Biochemist: The target is an ANTAR domain-containing protein: MERASHDSGDAADRLRELQKEVEQLKEAVTSHAVVDQAIGMVVALGRITPEQGWTVLKEVSQHTNTKLRHVAELVLAWGGGTGEMPEEIRAELEKALGRCGPTQIPGTPQE

The starting design is a 67-residue minibinder: SLLINQLKGVALFLLRRLGPSSPEEADRIIDEAVEIVIERAGVEDEETIRELREMAEEIKRAVRRAQ

Modelled complex:
């Protein structure tokens, strides 16, 4: 079979696939830590629960068509004072925080 | 754990926004970060609370070393 040409470099191919899997695992771990830290910032900002904080980030991601990790990075940069948050992202963050907070209960003051 | 990372996020946010001018102010802000996580996450487990407070002490030491 012509596709069997990878047999001549089988060990190299398997090493290459293993390296790709390692990089994917590293990326997944890094993304999780970044998102968790951004959840903490949103929890502090909105005085909301971690579950609500995750929902806020997810909604911002969905409404702006921006990857969740990138939203988290923008929040961390903004919260740390090292970057400005794009207006579209900031507007959606404010909207999502409003949906999670006391504005869901008419007339209730923000805590 | 995920609560440890959330604590780091809360602490980072508060430290950078409040800009403490002394180690004592920084310590108070970091302790407040712990209380926020405990309250908002509904943490009741004493061992988990202890772990959060231990991480807070590590953060305090890291902040003092950066000064």
């Amino acid at each position: 079979m012509e596709r069997a040409s990878h047999d001549s470099g089988d060990a190299a191919d398997r090493l290459r696939e293993l390296q790709k899997e390692v990089e994917q695992l590293k990326e997944a771990v890094t993304s999780h830590a970044v998102v968790d830290q951004a959840i903490g910032m949103v929890v502090a900002l909105g005085r909301i629960t971690p579950e609500q904080g995750w929902t806020v980030l997810k909604e911002v991601s969905q409404h702006t068509n921006t990857k969740l990790r990138h939203v988290a990075e923008l929040v961390l940069a903004w919260g740390g004072g090292t970057g400005e948050m794009p207006e579209e992202i900031r507007a959606e963050l404010e909207k999502a925080l409003g949906r999670c907070g006391p504005t869901q209960i008419p007339g209730t003051p923000q805590e | 754990s995920l609560l440890i990372n959330q604590l780091k996020g809360v602490a980072l946010f508060l430290l950078r926004r409040l800009g403490p001018s002394s180690p004592e102010e920084a310590d108070r802000i970091i302790d407040e970060a712990v209380e926020i996580v405990i309250e908002r996450a509904g943490v009741e487990d004493e061992e988990t609370i202890r772990e959060l407070r231990e991480m807070a002490e590590e953060i305090k030491r890291a902040v003092r070393r950066a000064q």

How does it sit?

Structural biologist: Its first helix makes most of the contacts, running from target Ala33 and Asp36 across Gly40, Met41 and Ala44 to Trp78 and Gly80. The second helix lies against target Val43, Arg47, Ile48 and Pro50. All structures and effects on binding here are computed predictions, not measurements. Each design is compared with the template, the best one so far.

Biochemist: Binder Gly9 grazes target Gln37, Gly40 and Met41, Val10 rests on Gly40 and Ala44, and Arg17 has no steady partner. Would Gly9 to Ser, Val10 to Ser and Arg17 to Val bind better or worse?

Structural biologist: Far worse, by prediction, with no reliable pose. Serines may be too polar for this patch, but the changes cannot be separated.

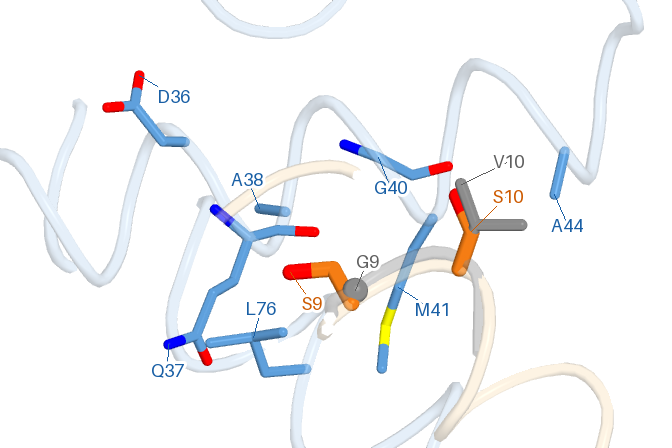
Gly9 to Ser and Val10 to Ser near target Gly40, Met41 and Ala44, with old side chains gray, new ones orange and target residues blue. The close-ups each come from a single predicted structure, whose polar contacts are dashed; the discussion ignores those that don't recur across predictions.

Biochemist: Binder Leu2 brushes target Asp36, Leu12 meets Met41, and Ala41 meets Pro50. True or false: Leu2 to Phe, Leu12 to Thr and Ala41 to Met would cost binding.

Structural biologist: True, the predicted loss is large. The binder has no clear placement. Threonine may cover target Met41 poorly, or methionine may crowd Pro50.

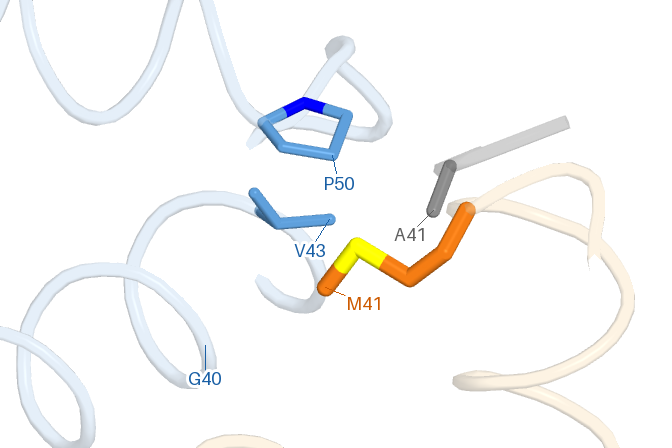
Ala41 to Met near target Val43 and Pro50.

Biochemist: Does Leu12 to Pro alone, at that contact with target Met41, enhance binding?

Structural biologist: No, it sharply reduces predicted binding, and no dependable pose emerges. Proline lacks a backbone amide hydrogen and probably disrupts the first helix.

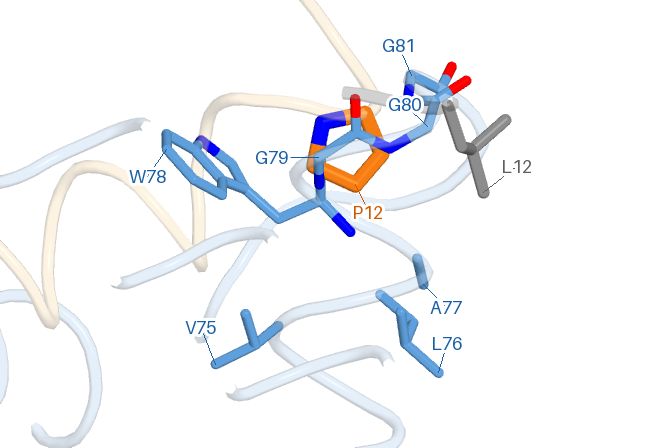
Leu12 to Pro near target Leu76 and Gly80.

Biochemist: Binder Leu2 skims target Asp36, Gln6 touches Ile39 and Pro50, and Arg40 lies on Val43 and Ile48 while hydrogen bonding to the Arg47 backbone. Would Leu2 to Ile, Gln6 to Ala and Arg40 to Trp bind better or worse?

Structural biologist: Far worse, as modelled, with the pose unresolved. Losing arginine's hydrogen bond or glutamine's reach could each contribute.

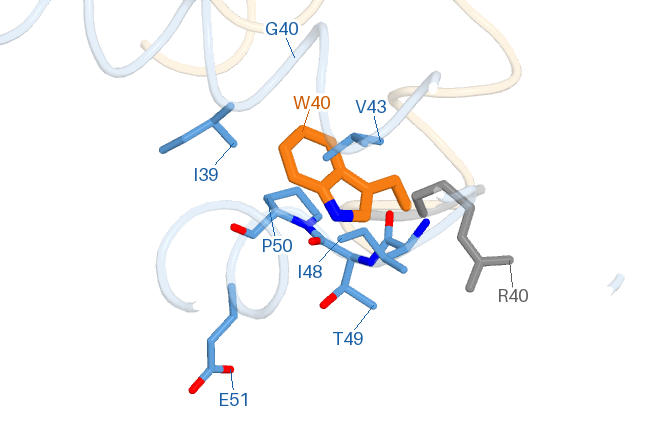
Arg40 to Trp near target Val43, Ile48 and Pro50.

Biochemist: Binder Arg16 leans on target Gly80. True or false: Arg16 to Asn would cost binding.

Structural biologist: False; the predicted gain is large, and this becomes the template. Asn16 keeps that contact and hydrogen bonds to the backbone of target Gly79. Glycines leave the backbone accessible, and a short amide seems well sized to meet it.

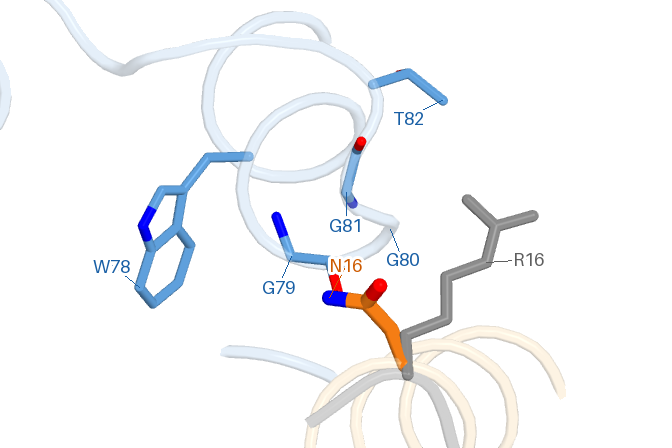
Arg16 to Asn near target Gly79 and Gly80.

Biochemist: Binder Leu12 now touches target Met41 and Gly80. Does Leu12 to Met enhance binding?

Structural biologist: No, it reduces predicted binding. Methionine keeps target Met41 and reaches Gln37 but loses Gly80, perhaps the more useful contact.

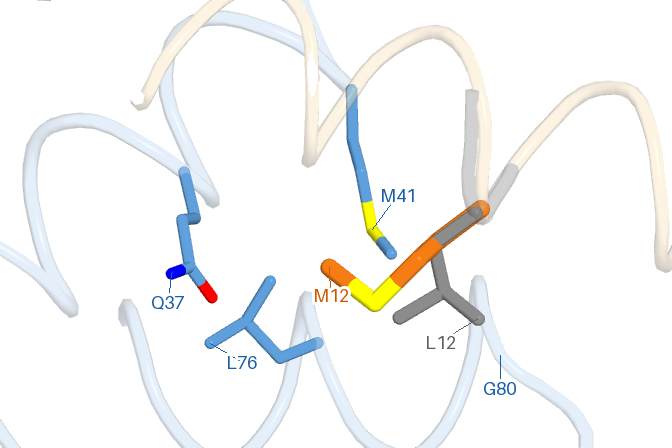
Leu12 to Met near target Gln37, Met41 and Gly80.

Biochemist: Binder Arg17 just grazes target Trp78. Would Arg17 to His bind better or worse?

Structural biologist: Worse than the template, by prediction. Histidine settles against target Gly79, so the contacts do not explain the loss.

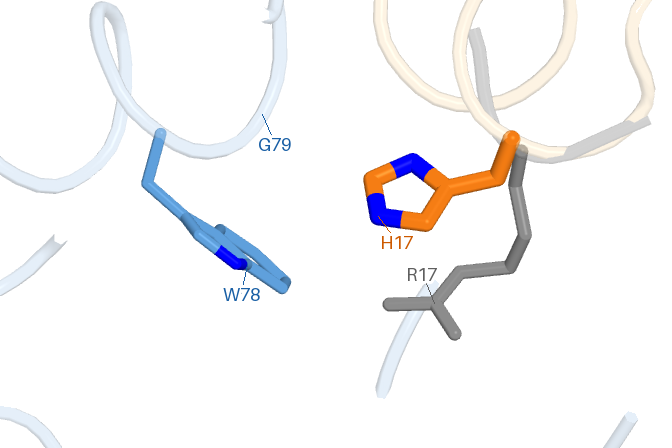
Arg17 to His near target Trp78 and Gly79.

Biochemist: Binder Asn5 meets target Ala33 and Asp36, Leu12 meets Met41 and Gly80, and Ala41 meets Pro50. True or false: Asn5 to Ser, Leu12 to Val and Ala41 to Ser would cost binding.

Structural biologist: True, predicted binding drops. The binder shifts, Ser5 keeps only target Asp36, Val12 keeps only Met41, and Ser41 hardly reaches Pro50. The shorter side chains at 5 and 12 probably span less surface.

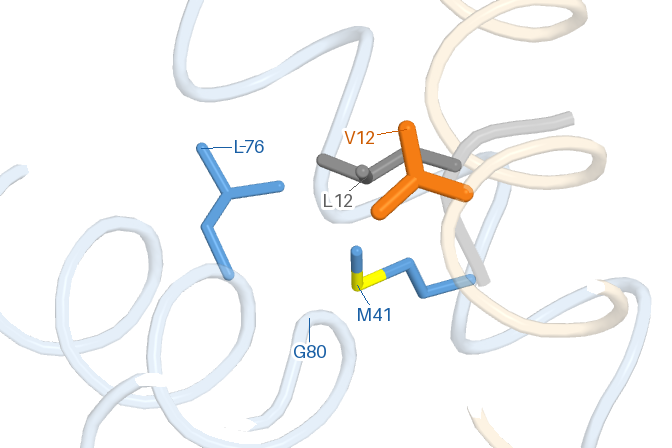
Leu12 to Val near target Met41 and Gly80.

Biochemist: Binder Val10 sits on target Gly40 and Ala44, Ile36 brushes Val43, and Ala41 rests on Pro50. Do Val10 to Leu, Ile36 to Arg and Ala41 to His enhance binding?

Structural biologist: No, they greatly reduce predicted binding, leaving no trustworthy pose. All three add bulk, so crowding is plausible, though none can be singled out.

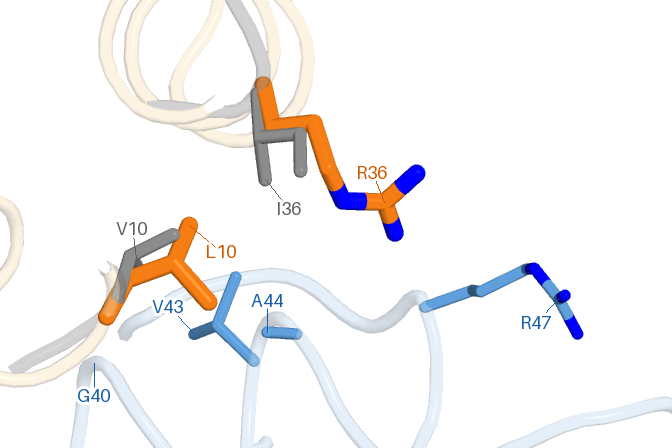
Val10 to Leu and Ile36 to Arg near target Gly40, Val43 and Ala44.

Biochemist: Binder Phe13 nestles among target Met41, Ala44, Leu45, Trp78 and Gly79. Would Phe13 to His bind better or worse?

Structural biologist: Far worse, as computed, and its placement is uncertain. This largely hydrophobic pocket probably suits a smaller, polar ring poorly.

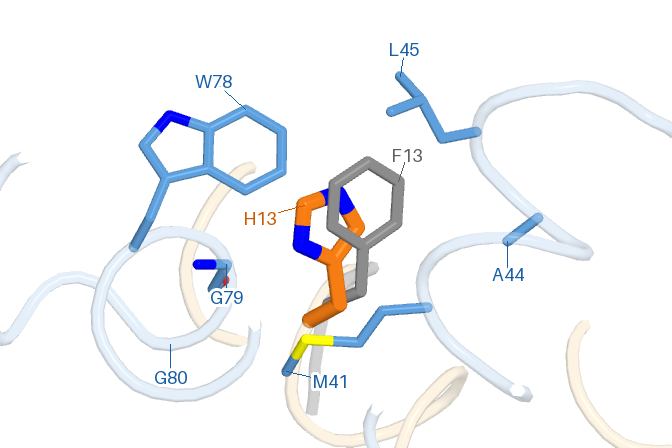
Phe13 to His near target Met41, Leu45 and Trp78.

Biochemist: Binder Gln6 lies against target Asp36, Ile39 and Pro50. True or false: Gln6 to Arg would cost binding.

Structural biologist: True, much predicted binding is lost, along with any reliable pose. Despite the nearby aspartate, a long, charged side chain may fit badly against target Ile39 and Pro50.

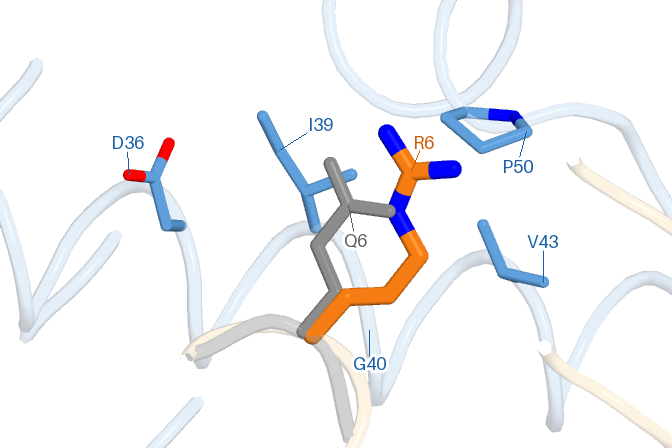
Gln6 to Arg near target Asp36, Ile39 and Pro50.

Biochemist: Does Leu12 to Arg, where leucine touches target Met41 and Gly80, enhance binding?

Structural biologist: No, predicted binding falls steeply. The binder moves, and arginine retains only target Met41. Charge is probably unwelcome on this nonpolar surface.

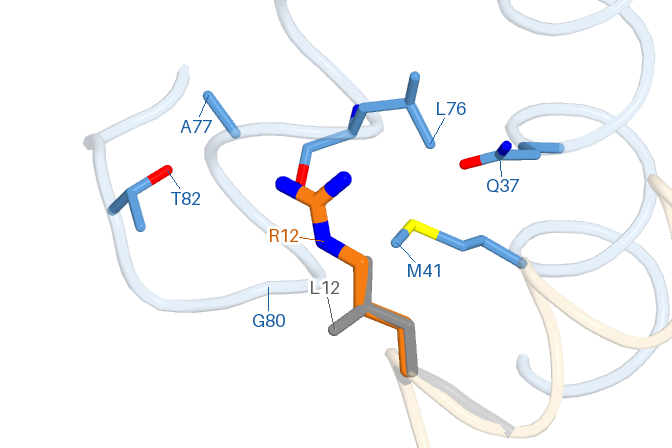
Leu12 to Arg near target Met41, Leu76 and Gly80.

Biochemist: Returning to binder Gln6, against target Asp36, Ile39 and Pro50, would Gln6 to Leu bind better or worse?

Structural biologist: Better, by prediction, and it becomes the template. Leu6 contacts target Ile39, Gly40 and Pro50, a nonpolar patch that likely prefers leucine to an amide. Binder Leu2 also settles onto target Asp36, and binder Asn5 onto Gln37.

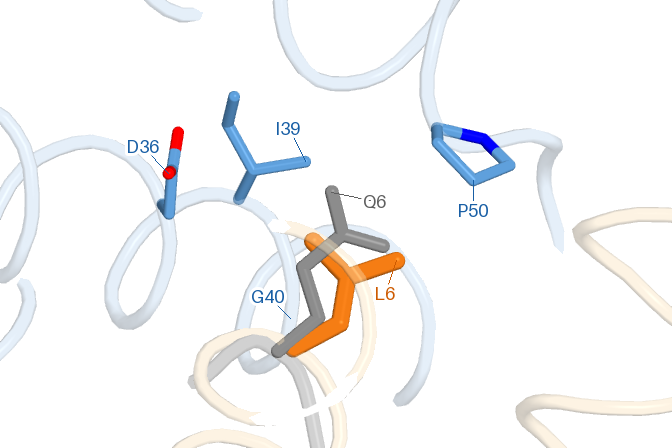
Gln6 to Leu near target Ile39, Gly40 and Pro50.

Biochemist: Binder Leu12 still spans target Met41 and Gly80. True or false: Leu12 to Phe would cost binding.

Structural biologist: True, the computed loss is large. Phenylalanine touches the same residues, so the contacts offer no explanation; its rigid ring may fit less well.

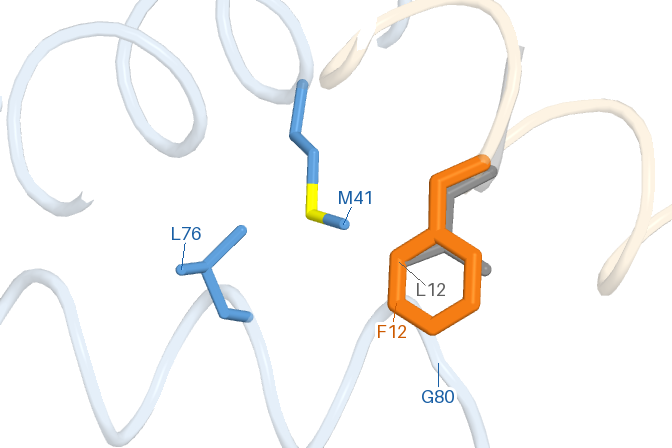
Leu12 to Phe near target Met41, Leu76 and Gly80.

Biochemist: Binder Asn16 touches target Gly79 and Gly80, hydrogen bonding to the Gly79 backbone. Does Asn16 to Glu enhance binding?

Structural biologist: No, it strongly reduces predicted binding, with no settled pose. Glutamate is longer, charged and unable to donate a side-chain hydrogen bond, any of which could spoil the backbone contact.

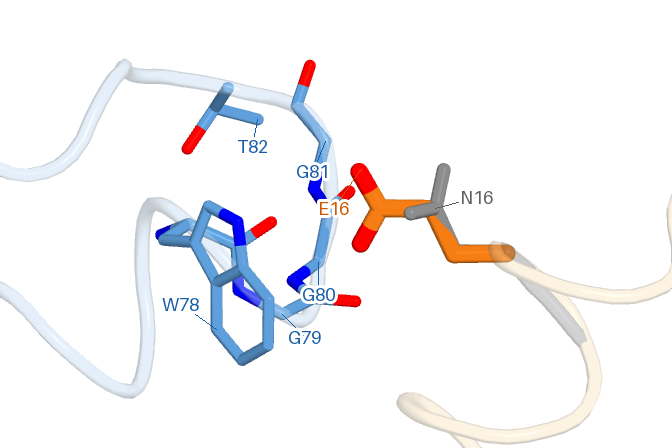
Asn16 to Glu near target Gly79 and Gly80.

Biochemist: Binder Asn5 touches target Ala33, Asp36 and Gln37, and now hydrogen bonds to Gln37. Would Asn5 to Leu bind better or worse?

Structural biologist: Far worse, as modelled, and the binder cannot be placed reliably. Leucine's side chain forms no hydrogen bonds, which probably matters at this polar end of the site.

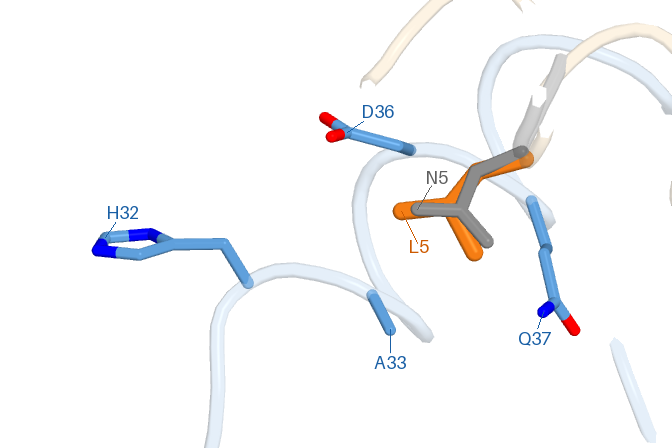
Asn5 to Leu near target Ala33, Asp36 and Gln37.

Biochemist: Binder Ala66, in the third helix, has no lasting target contact. True or false: Ala66 to Glu would cost binding.

Structural biologist: False; predicted binding stays about the same, and the template keeps alanine. Glutamate finds no steady partner either, presumably because it lies outside the interface.

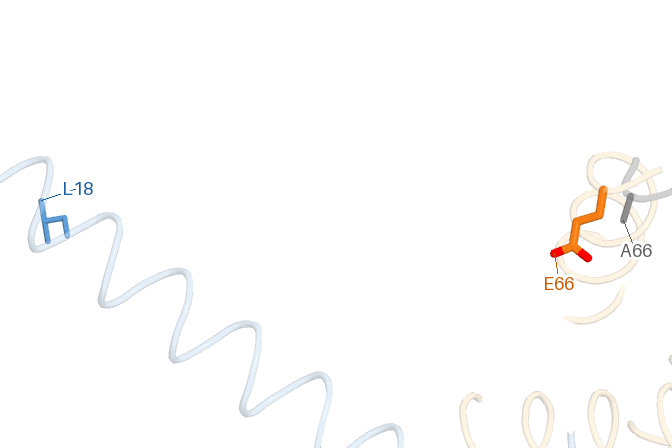
Ala66 to Glu, shown with target Leu18.

Biochemist: Binder Leu2 rests on target Asp36, Val10 on Gly40 and Ala44, and Leu12 on Met41 and Gly80. Do Leu2 to Tyr, Val10 to Ala and Leu12 to Met enhance binding?

Structural biologist: Yes, they enhance predicted binding, and all three are kept. Tyr2 and Met12 hold the same partners, while Ala10 only skims target Gly40, Met41 and Ala44. Binder Leu14 now reaches target Ala44, and target Arg47 gains a contact with binder Ile36 and a salt bridge with binder Glu32.

The smaller alanine may let the helices settle differently, but no single change can take the credit. Met12 alone was unfavorable in an earlier template, so its effect seems to depend on its neighbors.

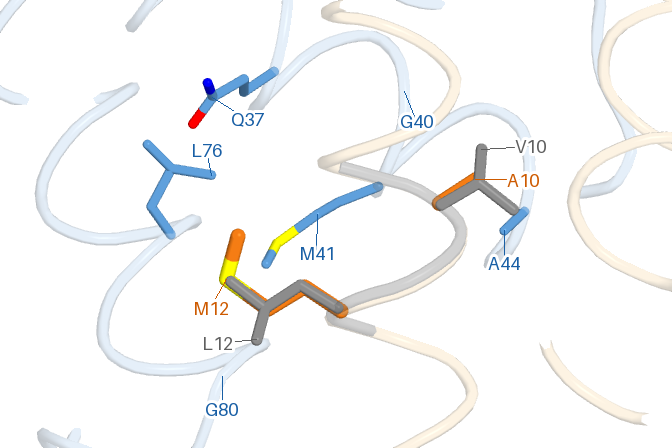
Val10 to Ala and Leu12 to Met near target Gly40, Met41, Ala44 and Gly80.

Biochemist: Which design is best overall?

Structural biologist: The one carrying Tyr2, Leu6, Ala10, Met12 and Asn16, predicted to bind far better than the start: SYLINLLKGAAMFLLNRLGPSSPEEADRIIDEAVEIVIERAGVEDEETIRELREMAEEIKRAVRRAQ

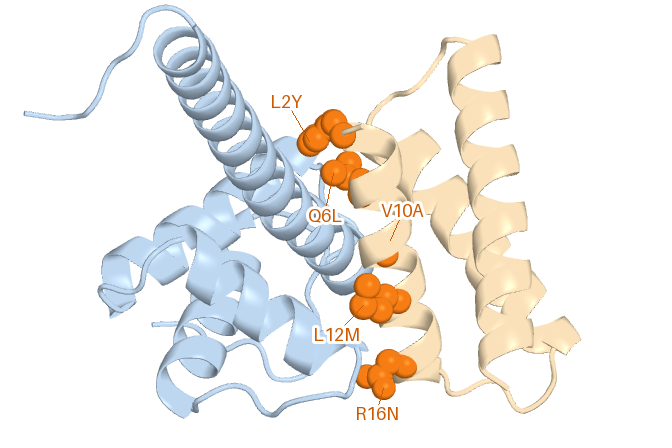
The whole final complex, with the target pale blue, the binder pale orange and side chains that differ from the start as orange spheres.

Biochemist: What does this target want from a binder?

Structural biologist: The predictions favor a helix with a hydrophobic middle and a short amide at either end of the contact. Binder Leu6 covers target Ile39 and Pro50, Phe13 fills the pocket around target Leu45 and Trp78, and position 12 covers target Met41 with leucine or, in suitable company, methionine. Binder Asn5 and Asn16 hydrogen bond to target Gln37 and the Gly79 backbone, respectively. From the second helix, binder Glu32, Ile36 and Arg40 engage target Arg47.

The predictions disfavor proline, arginine or phenylalanine at binder position 12, leucine at 5, arginine at 6, histidine at 13 or 17, and long, charged side chains at 16. Alanine looks preferable at 10 and 41, though that evidence comes only from combined changes.